# Side-chain changes in a minibinder against a bacterial cyclophilin-like protein

The starting design was a helical minibinder of 83 residues, modelled with its second and third helices lying against a bacterial cyclophilin-like domain-containing protein.

Target sequence, possibly one domain of the full protein: MTRIRLISGETVLTGTLDGTAVASDFAALLPLDLTLRDFHGIEQIADLPRALDTSAAPESYKPEAGDITLYAPWGNLAIFFRPFQESQGLVRLGRFDTPPDGLTDGPVRLERVD

Starting binder sequence: SRHVLNEYYRRRFEAIAEAVEAETGDPEVPREFRELIRWVTRQPSLSAARIRRLVGTAFYRLGAESEALADELIAVLKEFFAQ

Folding the sequences together gives this model.
């Protein structure tokens, strides 16, 4: 499992990526500079620089607040601030230690914590 | 891969994509819809319940609200996976 932090201006969120194959593939991209944008007030999304290997991942997932996920059909990162229904094609990558109350749209840095 | 994405299904999916684009007015929707269809049709199989959840999530993320278009997509996918 990989410890991470997300840096948004002066806000720092810490969390953990899962030990799964897809989460390890995501960890290999770090550090990343991402642009977050709001999606329906329940998640923030960002494009990733390449597709992740989801071949070993479960077919669906029910997101909870604080979850760090991938929406496989479009290959984007999705960070959930509220729960949502079980979604085909959604893949959990990890979660933040404390569910964020929200993040401002715009640039963030996501990196490993050694 | 058990199921074949032939011209009949491609035309059915493209008609739905065009209708969703018209509803949402978003020029990115056709590309996003085609990516979704390419992804879902490569799955080995999906149950009717999973198809309904997939379409619900997809329409939410596309900003599409038409129950009739969602029902049509569900029907076409159920037909596709029953072949």
């Amino acid at each position: 499992m990989t410890r991470i932090r997300l840096i948004s201006g002066e806000t720092v969120l810490t969390g953990t990526l899962d030990g799964t194959a897809v989460a390890s593939d995501f960890a290999a991209l770090l550090p990343l500079d991402l642009t977050l944008r709001d999606f329906h007030g329940i998640e923030q999304i960002a494009d990733l620089p390449r597709a992740l290997d989801t071949s070993a991942a479960p077919e669906s997932y029910k997101p909870e607040a604080g979850d760090i996920t991938l929406y496989a059909p479009w290959g984007n990162l999705a960070i959930f601030f509220r729960p949502f229904q079980e979604s085909q094609g959604l893949v959990r990558l990890g979660r933040f230690d404390t569910p964020p109350d929200g993040l401002t749209d715009g640039p963030v840095r996501l990196e490993r914590v050694d | 891969s058990r199921h074949v994405l032939n011209e009949y299904y491609r035309r059915r999916f493209e008609a739905i994509a065009e209708a969703v684009e018209a509803e949402t007015g978003d020029p990115e929707v056709p590309r996003e819809f085609r990516e979704l269809i390419r992804w879902v049709t490569r799955q080995p199989s999906l149950s009717a319940a999973r198809i309904r959840r997939l379409v619900g999530t997809a329409f939410y993320r596309l900003g599409a609200e038409s129950e009739a278009l969602a029902d049509e997509l569900i029907a076409v996918l159920k037909e596709f996976f029953a072949q």

From binder helix 2, Glu32, Leu36 and Trp39 covered a helical stretch of the target made of Ala72, Pro73 and Trp74. From helix 3, Thr57, Tyr60, Arg61 and Leu62 faced an aromatic surface that included target Phe39, Tyr71, Trp74 and Phe84, while binder Arg50, Arg53 and Leu54 lay along the target loop carrying Glu86 and Gln88. Salt bridges joined binder Arg50 to target Glu59 and binder Arg61 to target Glu43.

All structures were computed, and every effect on binding was judged from a structure prediction model's assessment of the interface, without measurement. Each variant was built on and compared with the best design up to that point, called the working design.

## Helix 3 at the Gln88 loop

Changing binder arginine 53 to glycine was predicted to boost binding greatly. The arginine had rested against target Glu86, whereas the glycine only grazed target Gln88. Binder Thr57 gained a hydrogen bond to the Gln88 backbone, although binder Trp39 and Arg50 lost their packing against target Gly89 and Gln88, respectively. Removing the long side chain may have let the helix settle more favorably against the loop. Gly53 was carried forward.

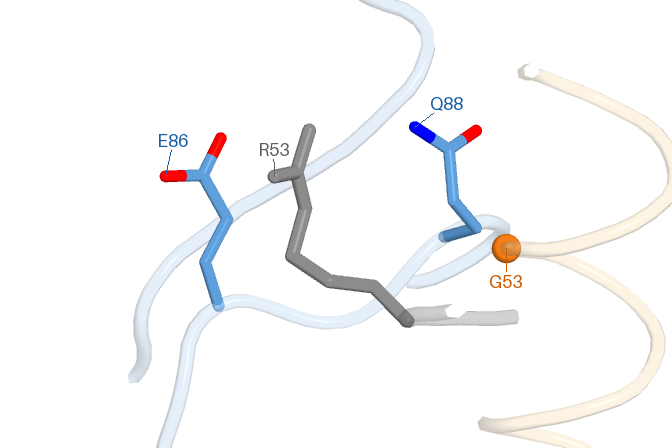
Binder arginine 53 to glycine, with the old side chain in gray, the new residue in orange, and target Glu86 and Gln88 in blue. Here and below, any dashes link polar atoms that lie close in one sampled model; the text counts only contacts that most of the models share.

## Around target Trp74

The next variant combined glutamate 32 to arginine, glutamate 35 to lysine and alanine 58 to leucine, and it was predicted to boost binding. Binder Arg32 kept the glutamate's backbone hydrogen bond and packing with target Trp74, despite lying near the like charge of target Arg37. Binder positions 35 and 58 had hardly reached the target before. Now both leaned on Trp74, and Lys35 also hydrogen-bonded to its backbone.

Fuller enclosure of the broad indole ring was a plausible reason for the gain, though no single change could be credited. All three entered the working design.

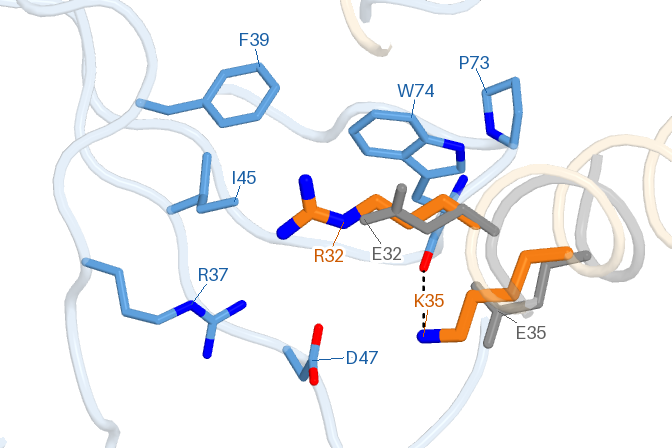
Binder glutamate 32 to arginine and glutamate 35 to lysine, shown with target Arg37, Asp47, Pro73 and Trp74.

## Positions facing target Gln88

A large loss of binding was predicted on changing glycine 53 to glutamine. The glutamine made a hydrogen bond to target Gln88, which glycine had only brushed, but its neighbors rearranged. Binder Arg50 and Thr57 lost their own hydrogen bonds to Gln88 and picked up target Glu86 and Gln85, respectively, and Arg50 lost its packing against target Glu59. Since arginine and glutamine both fared far worse than glycine, a long side chain here probably disturbed the fit to the loop. Gly53 stayed.

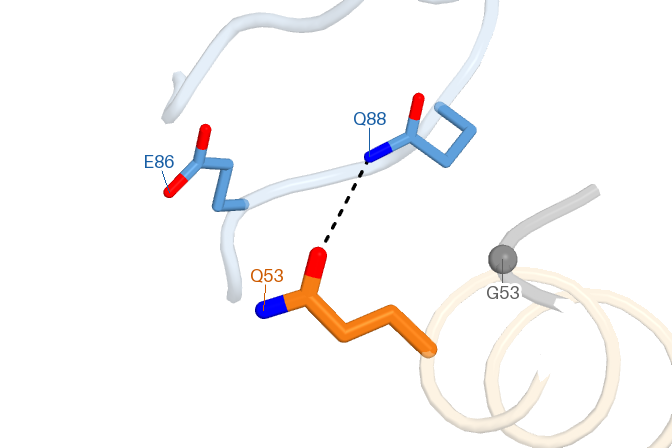
Binder glycine 53 to glutamine beside target Glu86 and Gln88.

Changing leucine 54 to isoleucine left predicted binding about the same. Both isomers lay against target Gln88, suggesting that this contact tolerated a shift in where the side chain branched. The working design kept Leu54.

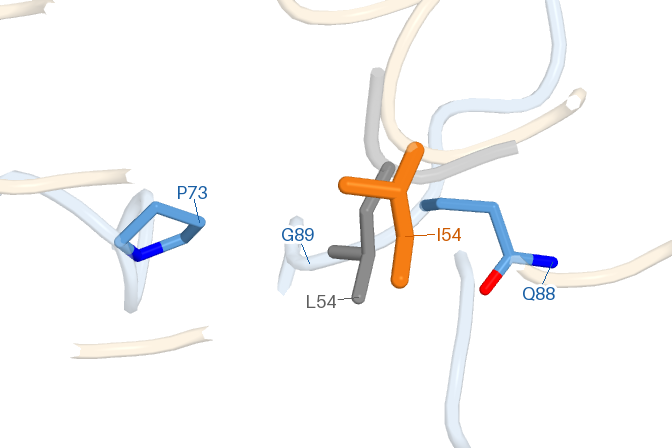
Binder leucine 54 to isoleucine, with target Pro73, Gln88 and Gly89.

## The salt bridges and the aromatic surface

Together, tryptophan 39 to phenylalanine, arginine 50 to serine and arginine 61 to methionine were predicted to diminish binding sharply. The binder's new phenylalanine still covered target Ala72 and Pro73. Binder Ser50 offered target Glu59 a hydrogen bond in place of a salt bridge and no longer bonded to target Gln88. Binder Met61 preserved the aromatic contacts but had no charge to pair with target Glu43, and binder Lys35 lost its hydrogen bond to target Trp74.

The missing salt bridges were a likely cause, although the changes were not tested separately. None was kept.

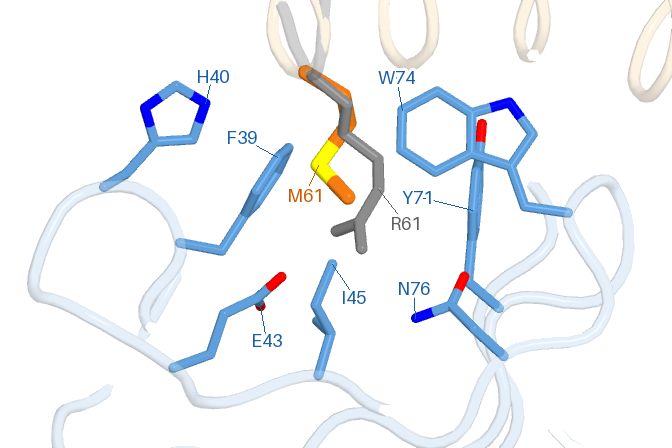
Binder arginine 61 to methionine among target Phe39, His40, Glu43, Tyr71 and Trp74.

Another variant joined arginine 31 to methionine, arginine 50 to isoleucine and arginine 61 to methionine, and predicted binding fell steeply. The binder could not be placed reliably on the target, so there were no new contacts to interpret. Binder Arg31 had sat near the like charge of target Arg37, while Arg50 and Arg61 had paired with the target's glutamates. Losing those pairs may again have been costly, and the variant was dropped.

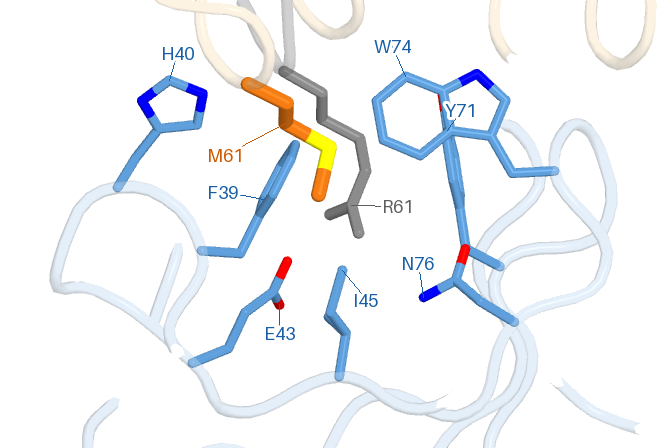
Binder arginine 61 to methionine, with target Phe39, Glu43, Tyr71 and Trp74.

The combination of leucine 58 to glycine, arginine 61 to tyrosine and leucine 62 to glycine was predicted to diminish binding. Binder Tyr61 still met target Phe39, Tyr71 and Trp74, but lacked the arginine's salt bridge to Glu43 and backbone hydrogen bond to His40. Both glycines gave up the leucines' packing against Trp74, though the Gly58 backbone gained a hydrogen bond to Tyr71. Lost charge, lost nonpolar cover and glycine's tendency to loosen helices could all have contributed. The working design was unchanged.

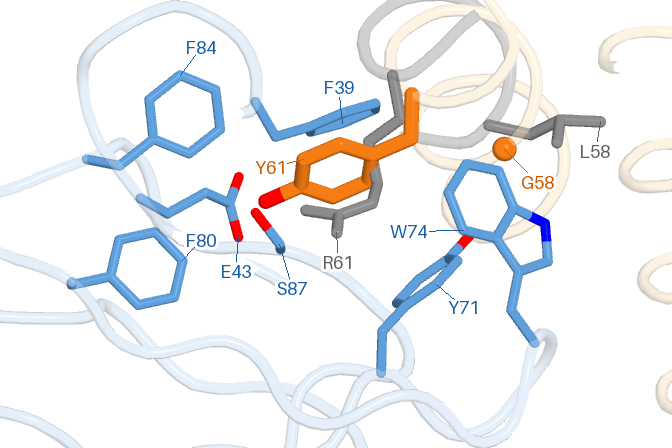
Binder arginine 61 to tyrosine and leucine 58 to glycine, with target Phe39, Glu43, Tyr71 and Trp74.

## Over target Pro73 and Tyr71

Changing leucine 36 to valine was predicted to diminish binding severely. Leucine had sat on target Pro73. Valine touched both Pro73 and Trp74, but the binder shifted as a whole. Its Trp39 gained contact with target Gln88 and Gly89, while its Lys35 and Arg50 lost hydrogen bonds to target Trp74 and Gln88. The shorter, beta-branched side chain may have reached the target only by drawing other residues out of position. Leu36 was retained.

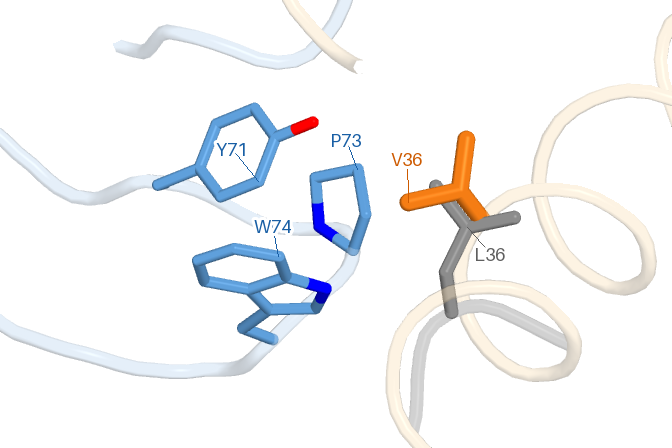
Binder leucine 36 to valine near target Tyr71, Pro73 and Trp74.

With leucine 36 to methionine, leucine 58 to phenylalanine and leucine 62 to glycine, the prediction was for diminished binding. Binder Met36 stayed on target Pro73 and added a hydrogen bond between their backbones, and binder Phe58 maintained contact with target Trp74. Binder Gly62 scarcely reached that ring. This was the clearest lost contact, but its effect could not be separated from those of the other changes, and all three were set aside.

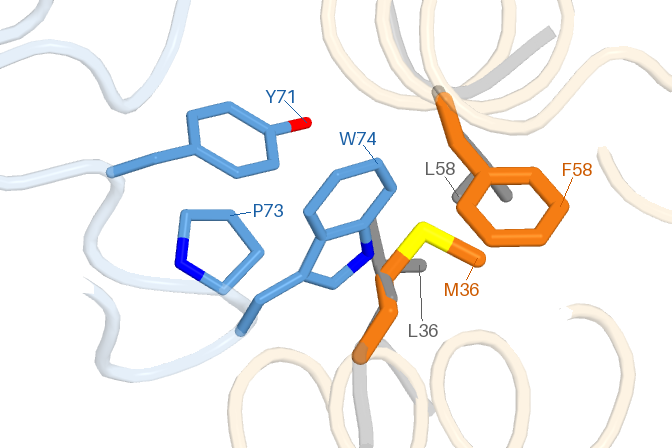
Binder leucine 36 to methionine and leucine 58 to phenylalanine, with target Tyr71, Pro73 and Trp74.

Threonine 57 to valine was predicted to diminish binding. Threonine had nestled against target Tyr71 and Ser87 and hydrogen-bonded to the Gln88 backbone. Valine, similar in shape but without a hydroxyl, lost these contacts and lay against target Gln85 instead. Binder Arg50 also lost its packing against target Glu59. Leaving the site between Tyr71 and the loop probably accounted for the decline, and Thr57 stayed.

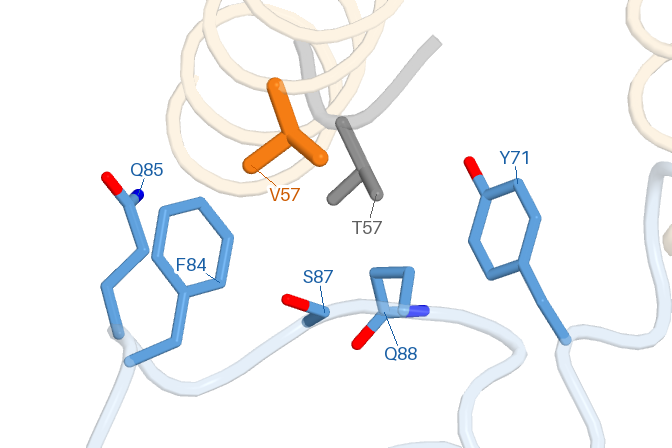
Binder threonine 57 to valine, with target Tyr71, Gln85, Ser87 and Gln88.

Changing tryptophan 39 to threonine greatly diminished predicted binding. The indole had spanned target Ala72 and Pro73, whereas threonine made only glancing contact with the proline. Aromatic faces pair well with proline rings, and a small polar side chain apparently could not replace that surface. The binder kept Trp39.

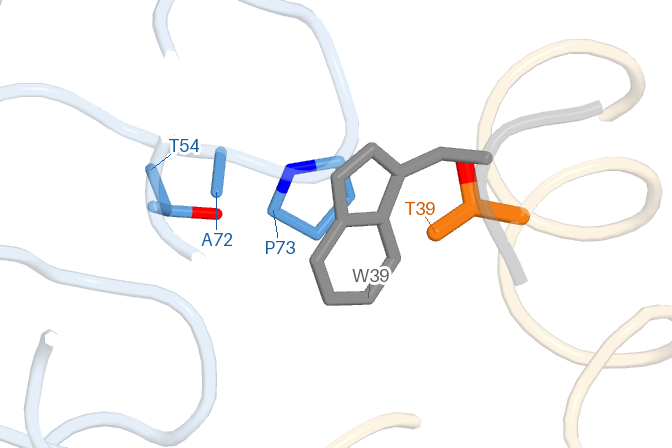
Binder tryptophan 39 to threonine, with target Thr54, Ala72 and Pro73.

## Near target Arg37 and Asp47

Arginine 31 to lysine was predicted to make little difference to binding. The arginine had been close to target Arg37, and the lysine found no consistent partner. Binder Lys35 lost its hydrogen bond to the target Trp74 backbone, so either that bond mattered little or reduced repulsion offset its loss. Arg31 remained.

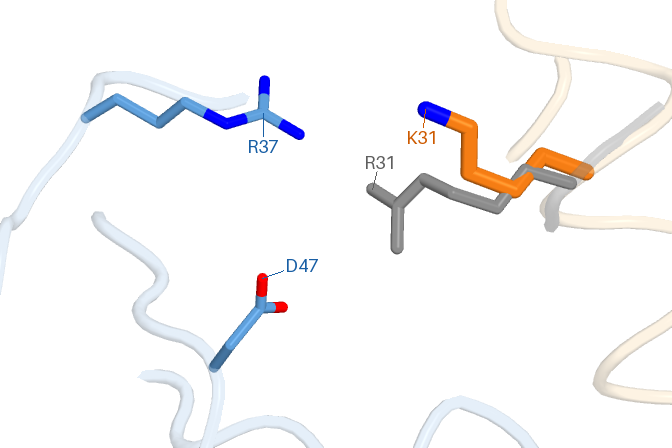
Binder arginine 31 to lysine, with target Arg37 and Asp47.

## The rings of target Phe84 and Pro73

Changing tyrosine 60 to isoleucine was predicted to boost binding. Tyrosine had touched target His40 and Phe84, and isoleucine kept only Phe84, so the contacts alone did not explain the gain. A more compact nonpolar side chain may simply have fitted better beside that ring. Ile60 joined the working design.

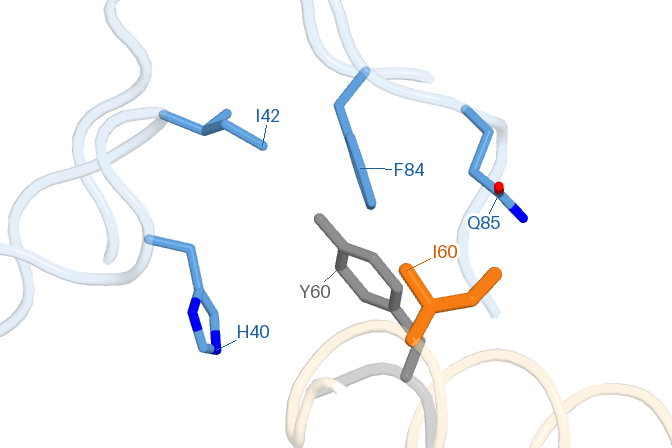
Binder tyrosine 60 to isoleucine, with target His40, Ile42, Phe84 and Gln85.

For leucine 36 to phenylalanine, the prediction was a boost in binding. The new ring lay on target Pro73, as leucine had. Elsewhere, binder Arg31 gained a salt bridge to target Asp47, and binder Arg50 gained a hydrogen bond to the target Glu59 backbone. Taken with the valine result, this suggested that a larger, flatter side chain over the proline seated the binder better. Phe36 was carried forward.

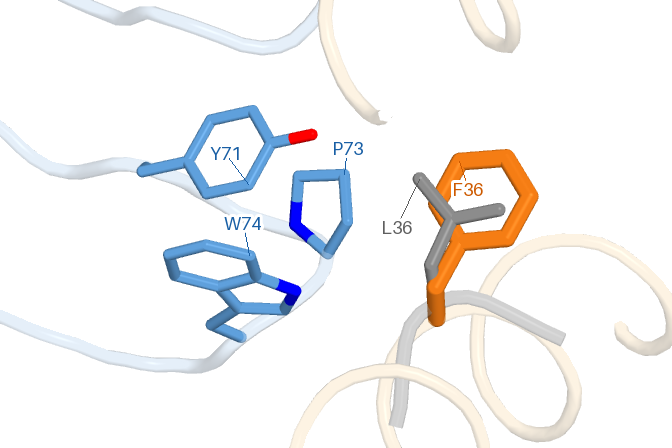
Binder leucine 36 to phenylalanine near target Tyr71, Pro73 and Trp74.

## Polar contacts at target Trp74 and Gln88

Changing arginine 32 to asparagine left predicted binding essentially level. Asparagine preserved both the packing and the backbone hydrogen bond with target Trp74. Glutamate had made the same contacts in the starting design, so they seemed not to depend on side-chain charge. The working design kept Arg32.

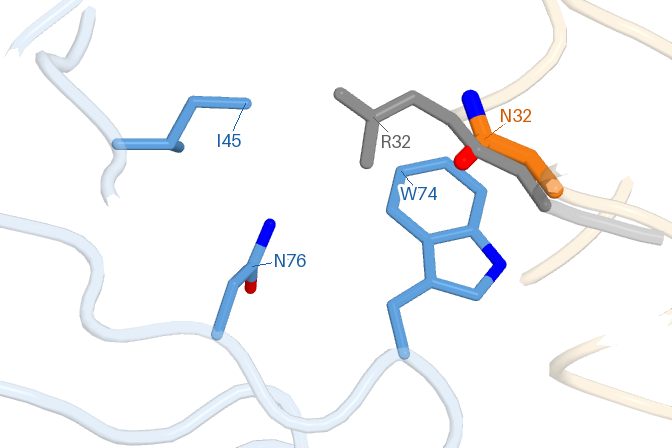
Binder arginine 32 to asparagine, with target Ile45, Trp74 and Asn76.

Threonine 57 to isoleucine had no appreciable effect on predicted binding. Isoleucine lost the hydrogen bond and packing with target Gln88, but held on to Tyr71 and Ser87 and added Gln85. Binder Arg50 lost its bond to the target Glu59 backbone.

The hydroxyl therefore appeared dispensable when enough packing remained, which valine had not achieved, although valine was tried in an earlier working design. Thr57 was retained.

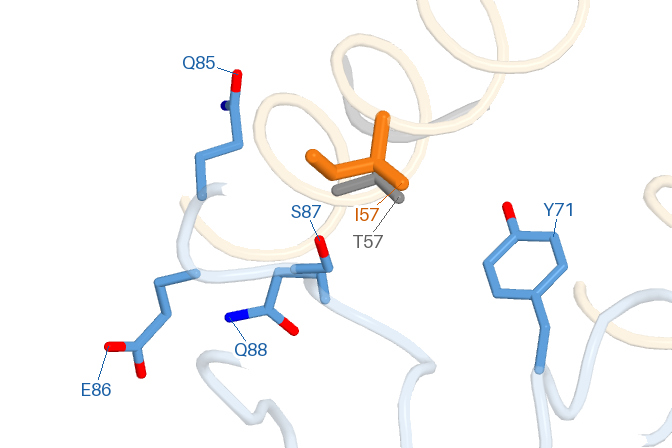
Binder threonine 57 to isoleucine, with target Tyr71, Gln85, Ser87 and Gln88.

## Binder helix 4

Changing lysine 78 to leucine was predicted to leave binding much as it was. Neither residue made lasting contact with the target, which probably explained the indifference. The change was not adopted.

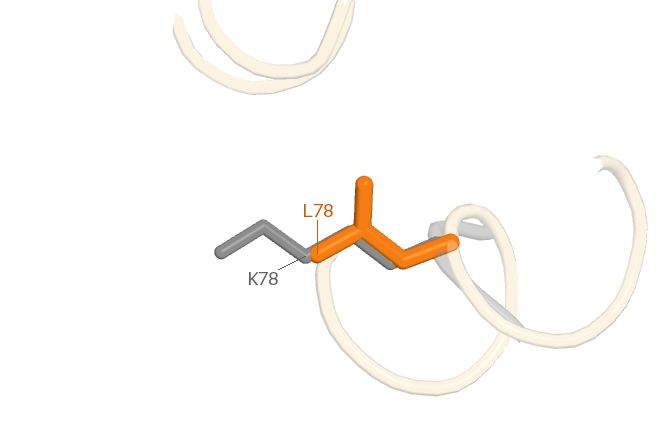
Binder lysine 78 to leucine, with no target residue near enough to be shown.

## The interface as a whole

The best design overall carried Arg32, Lys35, Phe36, Gly53, Leu58 and Ile60 in place of the starting residues. It was predicted to bind far better than the start, and its interface was modelled with confidence.

Final binder sequence: SRHVLNEYYRRRFEAIAEAVEAETGDPEVPRRFRKFIRWVTRQPSLSAARIRGLVGTLFIRLGAESEALADELIAVLKEFFAQ

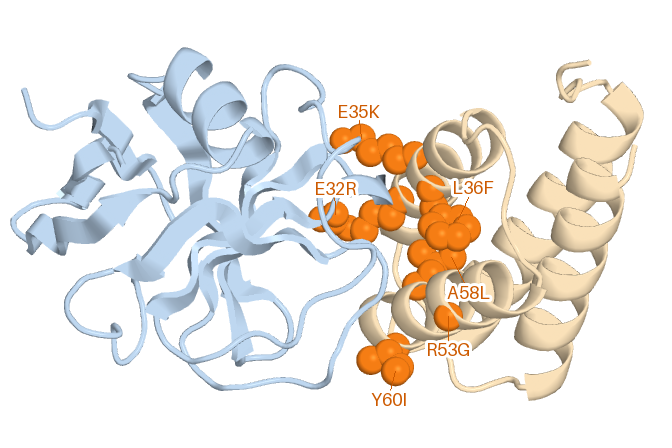
The final complex, with the target in pale blue, the binder in pale orange and the side chains that differ from the start as orange spheres.

The predictions favored a binder that enclosed target Pro73 and Trp74. Large aromatic side chains at binder positions 36 and 39 suited the proline, each supported by a single-change variant. Binder Arg32, Lys35, Leu58, Arg61 and Leu62 surrounded the tryptophan with long or nonpolar side chains, though asparagine served about as well at 32 and the others were changed only in groups.

Around that core, the favored design matched target acids with positive binder residues: Arg50 with Glu59, Arg61 with Glu43, and Arg31 and Lys35 with Asp47. Along the target loop from Phe84 to Gln88, the predictions favored glycine at binder position 53, leucine or isoleucine at 54, threonine or isoleucine at 57, and isoleucine over tyrosine at 60.

They disfavored long side chains at 53, valine at 36 or 57, threonine at 39, and combinations that removed the arginines at 50 and 61 or replaced the leucines beside target Trp74 with glycine. An added local contact was a poor trade when it came at the cost of the surrounding fit.